# Minibinder design against the LLaBIII specificity domain-containing protein

The target is a bacterial protein annotated as containing the C-terminal specificity domain of the Type ISP restriction-modification enzyme LLaBIII. The sequence used may be just one domain of it.

Target sequence: MSAATALFYHSLAVLHAPAYRTANAGALRQDWPRIPLPATRAALLASAELGQQVAALLDSERPVAGVSSGELRSELRPIAILSVVGGGQINPDAGDLDLTVGWGYAGRGGITMPAKGRVVERAVSDAEHCPELGLNPGGATLDIYLNDKVYWRNVPPVVWAYTIGGYQVLKKWLSYRERTLLGRGLSVAEAREVQAIARRIAALLLMGAQLDTNYQAVAAETYPQ

The site is largely helical. It takes in target residues from S2 to R21, the loop around W32 and L37, a patch around L58 and E61, and the stretch from Y162 to Y176. All structures, and all gains, losses and ties described here, are computed rather than measured.

Starting binder, 63 residues: GLDLEEFMKAMEDLAKIAKGNEEMLEELREKGAKSIKAFMPAPPEEELEKAFKRLREIFEKYS

Computed backbone of the complex, before any changes:
């Protein structure tokens, strides 16, 4: 790995560390604080490895084993499971994958406007427990509806709220695909893409402790700049 | 998550570190360009082109 590539991925690792973002929230909008440089090559390469994992999760076109491909990690399996009210099978030919609960509409000038859709809060089940994602006994999770019959079961609130550039990633994706806008229902592949997006966001959020440990280690022993 | 403004400021910090090293600056710019969509949700093509131009200008400043 070149020095340039290692510095790039190190920067991604620090920028996604929850402690860095919390401590620098005001500065990130006005006076951008410098990203600390690791004092040693070993610390730089360790940080860059975390940054490579972040980059892979953010790239929807790049398969990630255990997250979007292969055998799912156990903590991700219960996330965003495509489900039917009352049970049963999904029949796309009957409209079961149509987005019809108001995710988006054509606004002024033909610009897509996100809408509320249908998001249902419910109690976290034992199988869904994941403290790192805020899914605790007695707490709540979200079920995200395509229509009156079909939904993605257990989208953690922190995953649903996740934003890039001020836009909720999942809500934005759905807003373009309301049936009246798309002219069709979702394909099976598209419905499974929502699961993959939710699981990628969850996996990124689950890296929080590792990213913070790395950031704090680098901040404690920096190379003079 | 991270937005485009935060990303561009981070890229400028890297460009400052690489100042005068043309090979390093070009490699950083190429990595930045490949990652730029991760920091722009569903961009219109013209906004994407403006982002690429801004990134190029950042790295040219430190050539």
């Amino acid at each position: 790995m070149s020095a340039a590539t290692a510095l790039f991925y190190h920067s991604l690792a620090v920028l996604h560390a929850p402690a860095y973002r919390t401590a620098n929230a005001g500065a990130l909008r006005q006076d951008w604080p410098r990203i600390p440089l690791p004092a040693t090559r070993a610390a730089l390469l360790a940080s860059a490895e975390l940054g490579q994992q972040v980059a892979a999760l953010l790239d929807s076109e790049r398969p990630v084993a255990g997250v979007s491909s292969g055998e799912l990690r156990s903590e991700l399996r219960p996330i965003a499971i495509l489900s039917v009210v009352g049970g049963g099978q999904i029949n796309p030919d009957a409209g079961d994958l149509d987005l019809t609960v108001g995710w988006g509409y054509a606004g002024r000038g033909g610009i897509t406007m996100p809408a509320k859709g249908r998001v249902v809060e419910r109690a976290v089940s034992d199988a869904e427990h994941c403290p790192e994602l805020g899914l605790n006994p007695g707490g709540a999770t979200l079920d995200i509806y395509l229509n009156d019959k079909v939904y993605w079961r257990n989208v953690p609130p922190v995953v649903w709220a996740y934003t890039i550039g001020g836009y909720q990633v999942l809500k934005k994706w759905l807003s373009y695909r309301e049936r009246t806008l798309l002219g069709r229902g979702l394909s099976v592949a598209e419905a499974r893409e929502v699961q993959a997006i939710a699981r990628r966001i969850a996996a990124l959020l689950l890296m929080g402790a590792q990213l913070d440990t790395n950031y704090q280690a680098v901040a404690a022993e920096t190379y003079p700049q | 998550g991270l937005d485009l403004e935060e990303f561009m400021k981070a890229m400028e910090d890297l460009a400052k570190i690489a100042k005068g090293n043309e090979e390093m600056l070009e490699e950083l710019r190429e990595k930045g360009a490949k990652s730029i969509k991760a920091f722009m949700p569903a961009p219109p093509e013209e906004e994407l082109e403006k982002a690429f131009k801004r990134l190029r200008e950042i790295f040219e400043k430190y050539s």

Helix 1 of the binder lies against target L7, F8, L15 and W32, with binder E6 forming a salt bridge to target R21. Helix 2 meets target S2, A4, T5 and F8, and the loop after it reaches target I164 and its neighbours. Each design is made from the parent, meaning the best design so far, and compared with it. Substitutions always refer to the binder.

1. L2Q decreases predicted affinity. In the parent, L2 sits in the N-terminal loop and rests on target L15 and H16. The glutamine instead hydrogen-bonds to the backbone of target N24, and binder G1 loses its backbone bond to target T163. Binder D3 gains a salt bridge to target R21, but the new polar contacts apparently do not repay the lost hydrophobic packing.

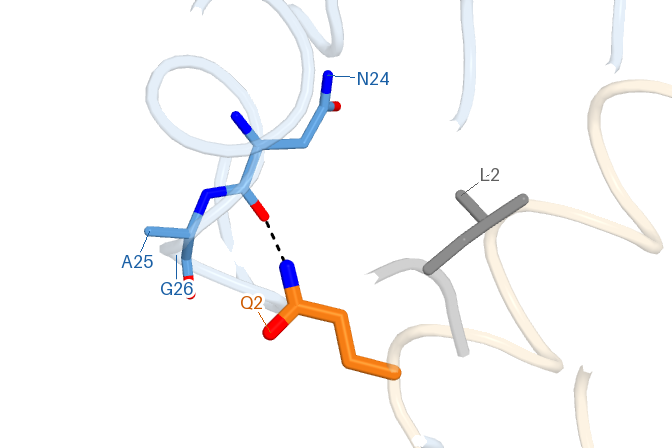
L2Q near target N24, A25 and G26, with the old binder overlaid on the new pose, the old side chain gray, the new one orange and target residues blue. Dashes in these pictures mark polar contacts in a single prediction; the discussion ignores those that don't recur across predictions.

2. F7L scores far below the parent. F7, in helix 1, packs against target F8, whereas the leucine contacts target L37 and the binder shifts position. Leucine is still hydrophobic, so the result suggests that the size or flat aromatic face of phenylalanine helps hold the helix in place.

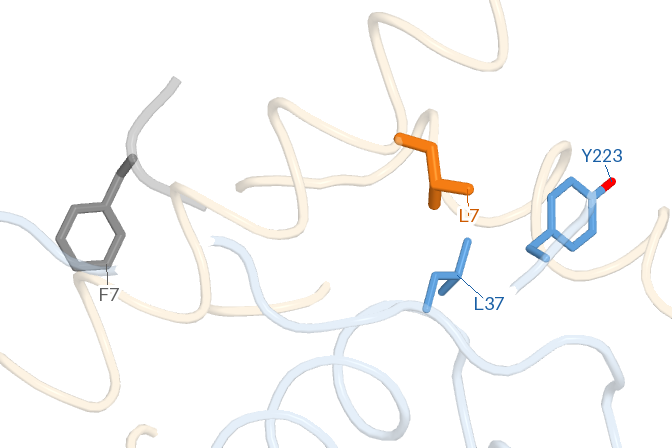
F7L with target L37 and Y223, the old binder overlaid on the new pose.

3. G32Q makes the binder less likely to bind, by the model. The glycine in helix 2 only grazes target F8, while the glutamine packs against it. Farther away, binder L2 leaves target L15 for I164. The added contact brings no net benefit, perhaps because a long polar side chain fits poorly beside a ring already surrounded by binder residues.

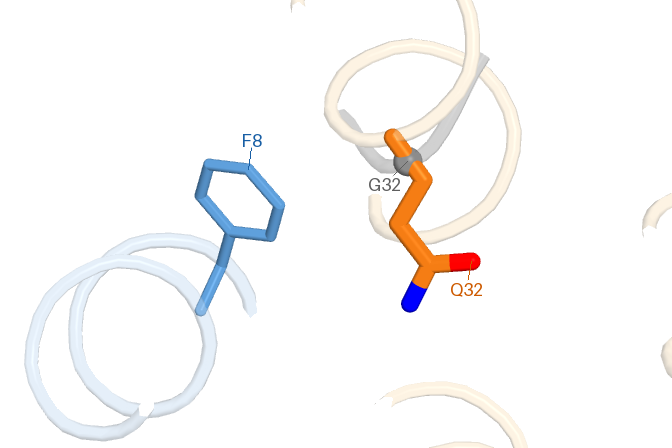
G32Q beside target F8.

4. For E27N, the predicted effect is strongly negative. E27, in helix 2, hydrogen-bonds to target S2 and T5 and lies against A4. Asparagine keeps only the A4 contact, and the binder moves. Being shorter and uncharged, it probably cannot replace a carboxylate at the start of a target helix, where negative charge is generally favorable.

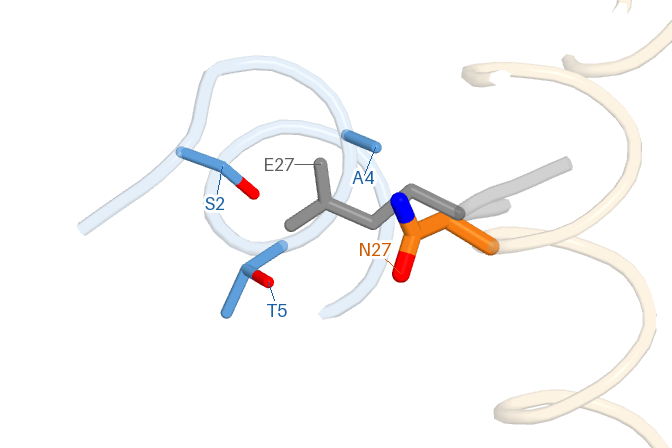
E27N with target S2, A4 and T5.

5. With E27D, predicted affinity decreases, though less steeply than with asparagine. Aspartate also touches target A4 without bonding to S2 or T5, and binder K31 picks up a hydrogen bond to T5. Keeping the charge seems to soften the loss, but the chain is one carbon shorter and apparently falls short of glutamate's partners.

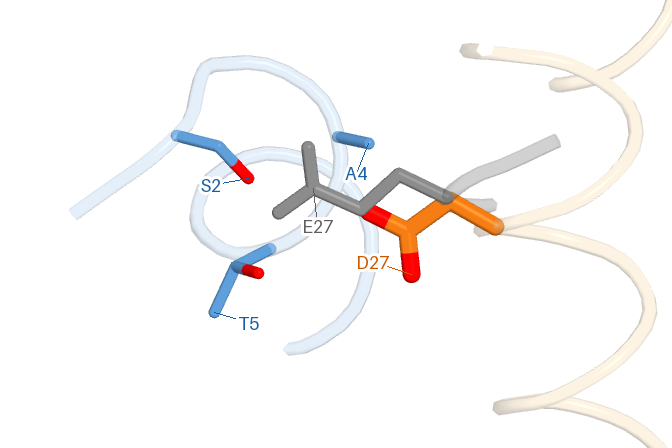
E27D with target S2, A4 and T5.

6. M11H leaves the binder much less likely to bind, by the model. M11, in helix 1, packs against target F8. The histidine variant has no reliable placement on the target, so its contacts cannot be read. A rigid, polar ring is plausibly a poor replacement for flexible, nonpolar methionine in this hydrophobic cluster.

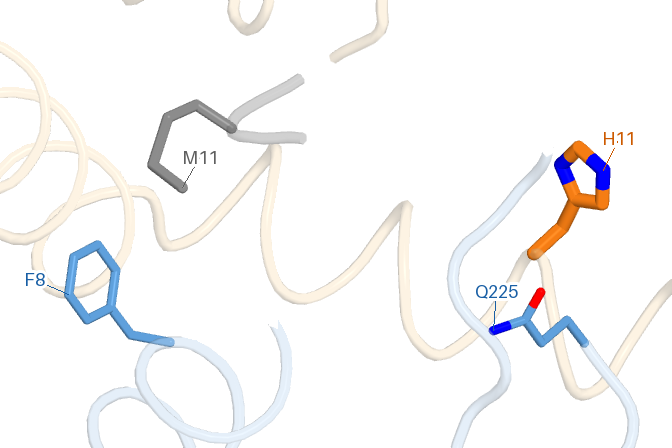
M11H overlaid on the parent's pose, with target F8 and Q225.

7. E27S sharply decreases predicted affinity. The model no longer settles on a binding position. Serine can form hydrogen bonds, but it has neither the charge nor the reach that glutamate appears to need for target S2 and T5.

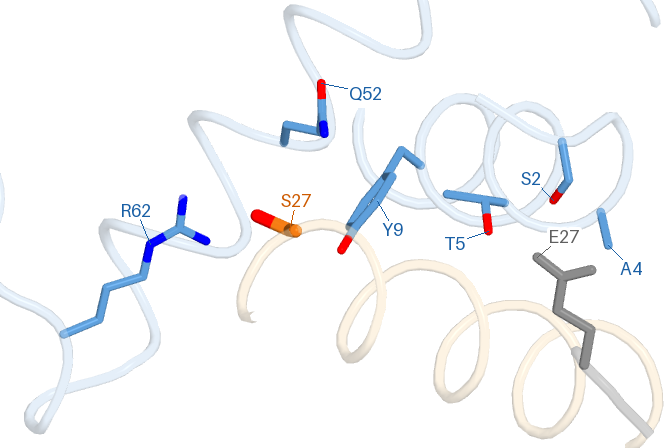
E27S overlaid on the parent's pose, with target S2, A4, T5, Y9, Q52 and R62.

8. E27F scores far below the parent. Again there is no trustworthy model of the complex. Phenylalanine cannot take over the hydrogen bonds to target S2 and T5, and nonpolar bulk seems to be no substitute for them.

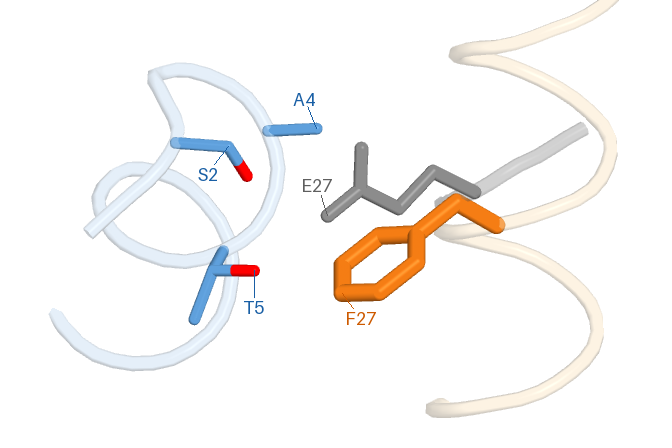
E27F with target S2, A4 and T5.

9. The predicted effect of E27W is strongly negative. Its placement is also uncertain. Tryptophan offers a large surface and a hydrogen-bond donor, but no carboxylate. Taken together, the variants at this position point to a need for both negative charge and length.

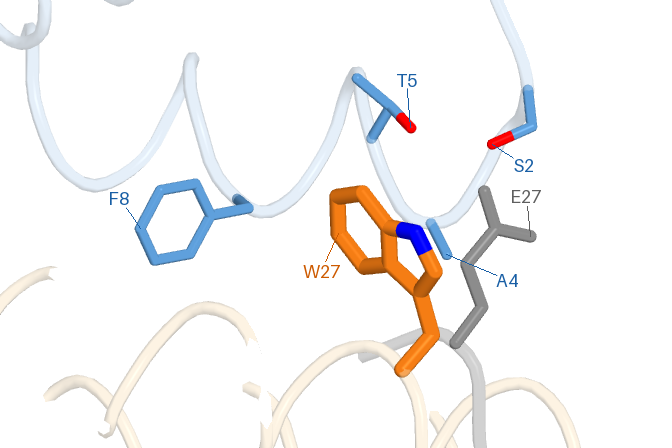
E27W with target S2, A4, T5 and F8.

10. P43Q increases predicted affinity. P43, in the loop after helix 2, has no consistent contact with the target. The glutamine packs against target Y167, taking over from binder P41. Nearby, binder A38 and F39 gain contacts with target D59 and L58, respectively. A longer side chain and a less constrained backbone may let this region settle more closely. This design becomes the parent.

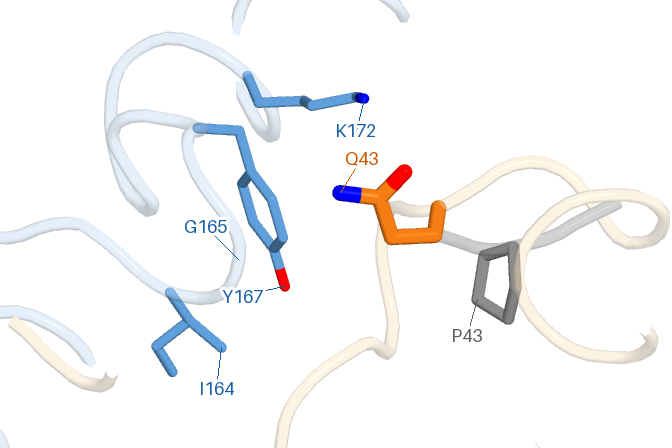
P43Q with target I164, G165, Y167 and K172.

11. F52K scores above its parent. Position 52 is in helix 3, and neither side chain makes lasting contact with the target. Elsewhere, the salt bridge from binder E6 to target R21, present in the starting design, returns, and binder D13 meets target R34. Binder A38 and F39 lose contacts with target D59 and L12. Any effect is presumably indirect, and the contacts do not explain it. The new parent carries P43Q+F52K.

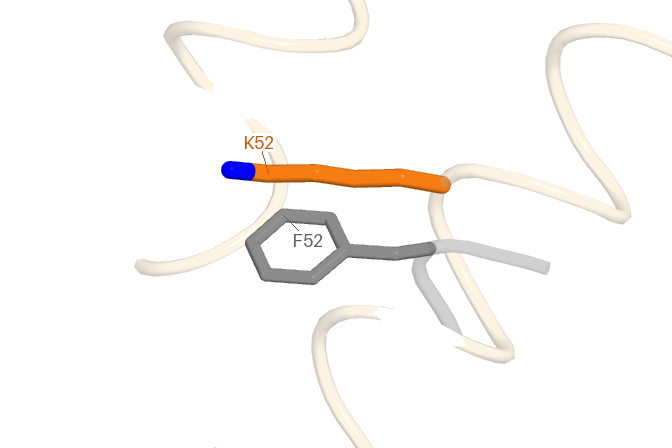
F52K, with no target residue close enough to be drawn.

12. N21D leaves predicted affinity about the same. The residue lies in the loop between helices 1 and 2, and neither asparagine nor aspartate engages the target, which may be why the added charge matters little. A backbone hydrogen bond from binder L2 to target G165 disappears at no evident net cost. The parent is kept.

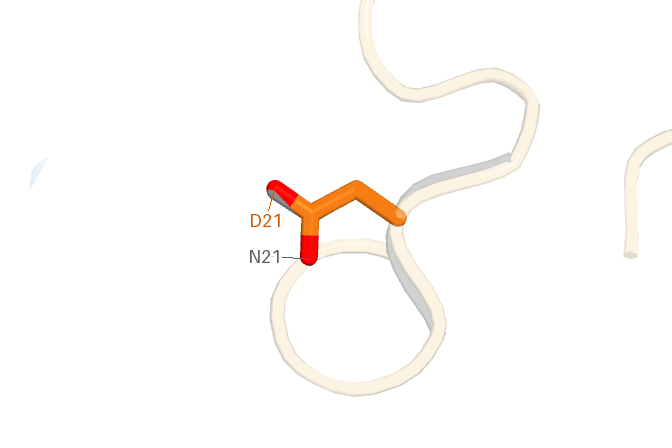
N21D, with no target residue close enough to be drawn.

13. For A10V, the predicted effect is neutral. A10, in helix 1, touches target L15, and the larger valine also reaches W32 and I35. However, binder G1 and L2 lose hydrogen bonds to target R21 and G165, and binder D13 leaves target R34. The gains and losses may cancel, and valine is also less suited to a helix than alanine. The substitution is not carried forward.

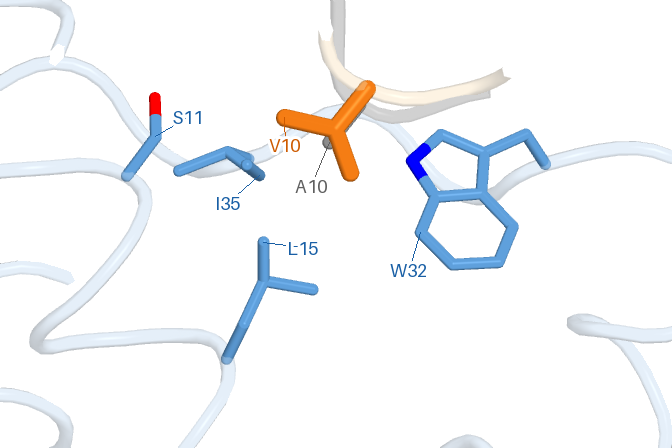
A10V with target S11, L15, W32 and I35.

14. L28D scores far below the parent. L28, in helix 2, packs against target A4 and F8. With aspartate, the model cannot place the binder with confidence. The likely cause is a charge forced into a nonpolar patch, where it would shed water without gaining a partner. The position next door favors an acid, but it faces target hydroxyl groups.

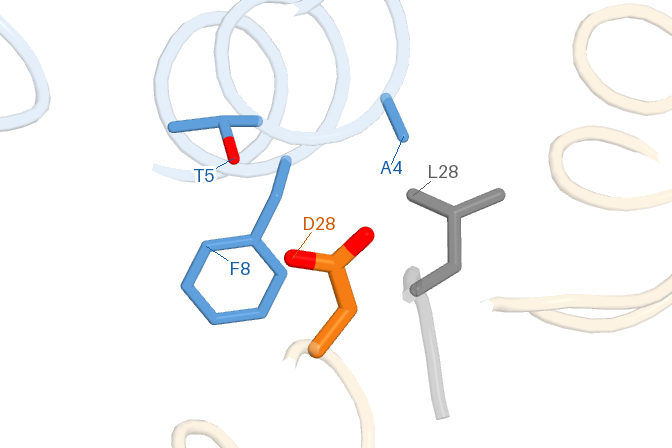
L28D overlaid on the parent's pose, with target A4, T5 and F8.

15. A38W makes the binder more likely to bind, by the model. In the parent, this helix 2 alanine only brushes target L58 and I164. The tryptophan lies against target A55, L58 and D59, and its broad ring probably covers surface that a methyl group leaves open. The gain comes even though binder D13 loses contact with target R34 and I35, and binder L2 loses its bond to target G165. The substitution is kept.

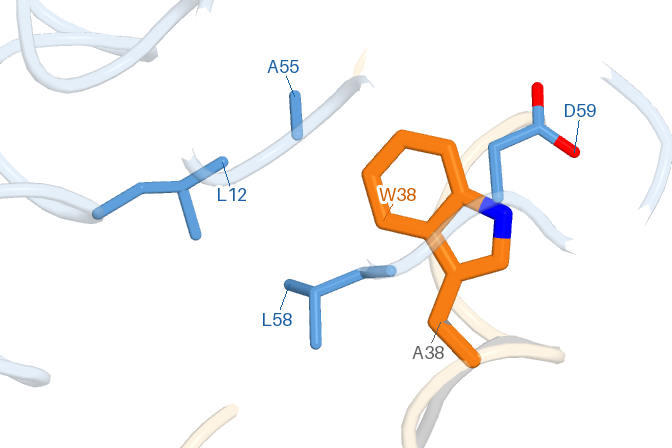
A38W with target L12, A55, L58 and D59.

The best design overall is A38W+P43Q+F52K. It scores far above the starting binder, and its interface is predicted with confidence.

Final sequence: GLDLEEFMKAMEDLAKIAKGNEEMLEELREKGAKSIKWFMPAQPEEELEKAKKRLREIFEKYS

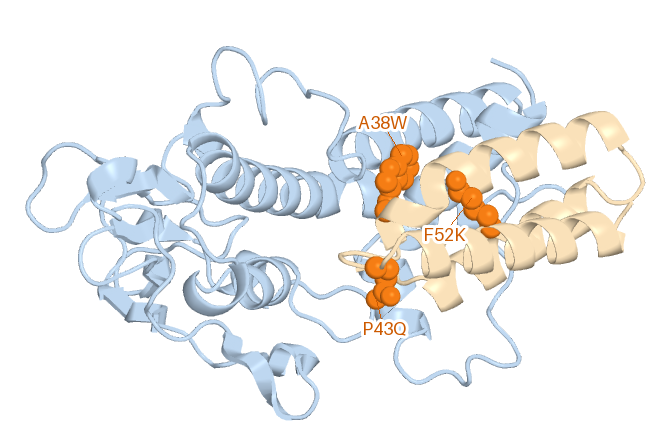
The final complex, with the target pale blue, the binder pale orange and the side chains that differ from the start shown as orange spheres.

The predictions favor a hydrophobic cluster around target F8, supplied by binder F7, M11, L14 and L28. Within it, they prefer phenylalanine to leucine at position 7 and nonpolar side chains at 11 and 28. Beside it, position 27 calls for glutamate, whose charge and length suit target S2 and T5. Leucine at position 2 suits target L15 and H16, and position 10 accepts alanine or valine. Binder E6 and K37 form salt bridges with target R21 and E61 in the final model, though neither was tested by substitution.

The predicted gains come from outside that cluster: a large aromatic side chain at position 38 against target L58, glutamine at 43 and lysine at 52. Neither Q43 nor K52 is among the main contacts of the final model, so their benefit may be indirect. The predictions argue against polar or charged replacements at 2, 11 and 28, glutamine in place of G32, and shortening or neutralizing E27.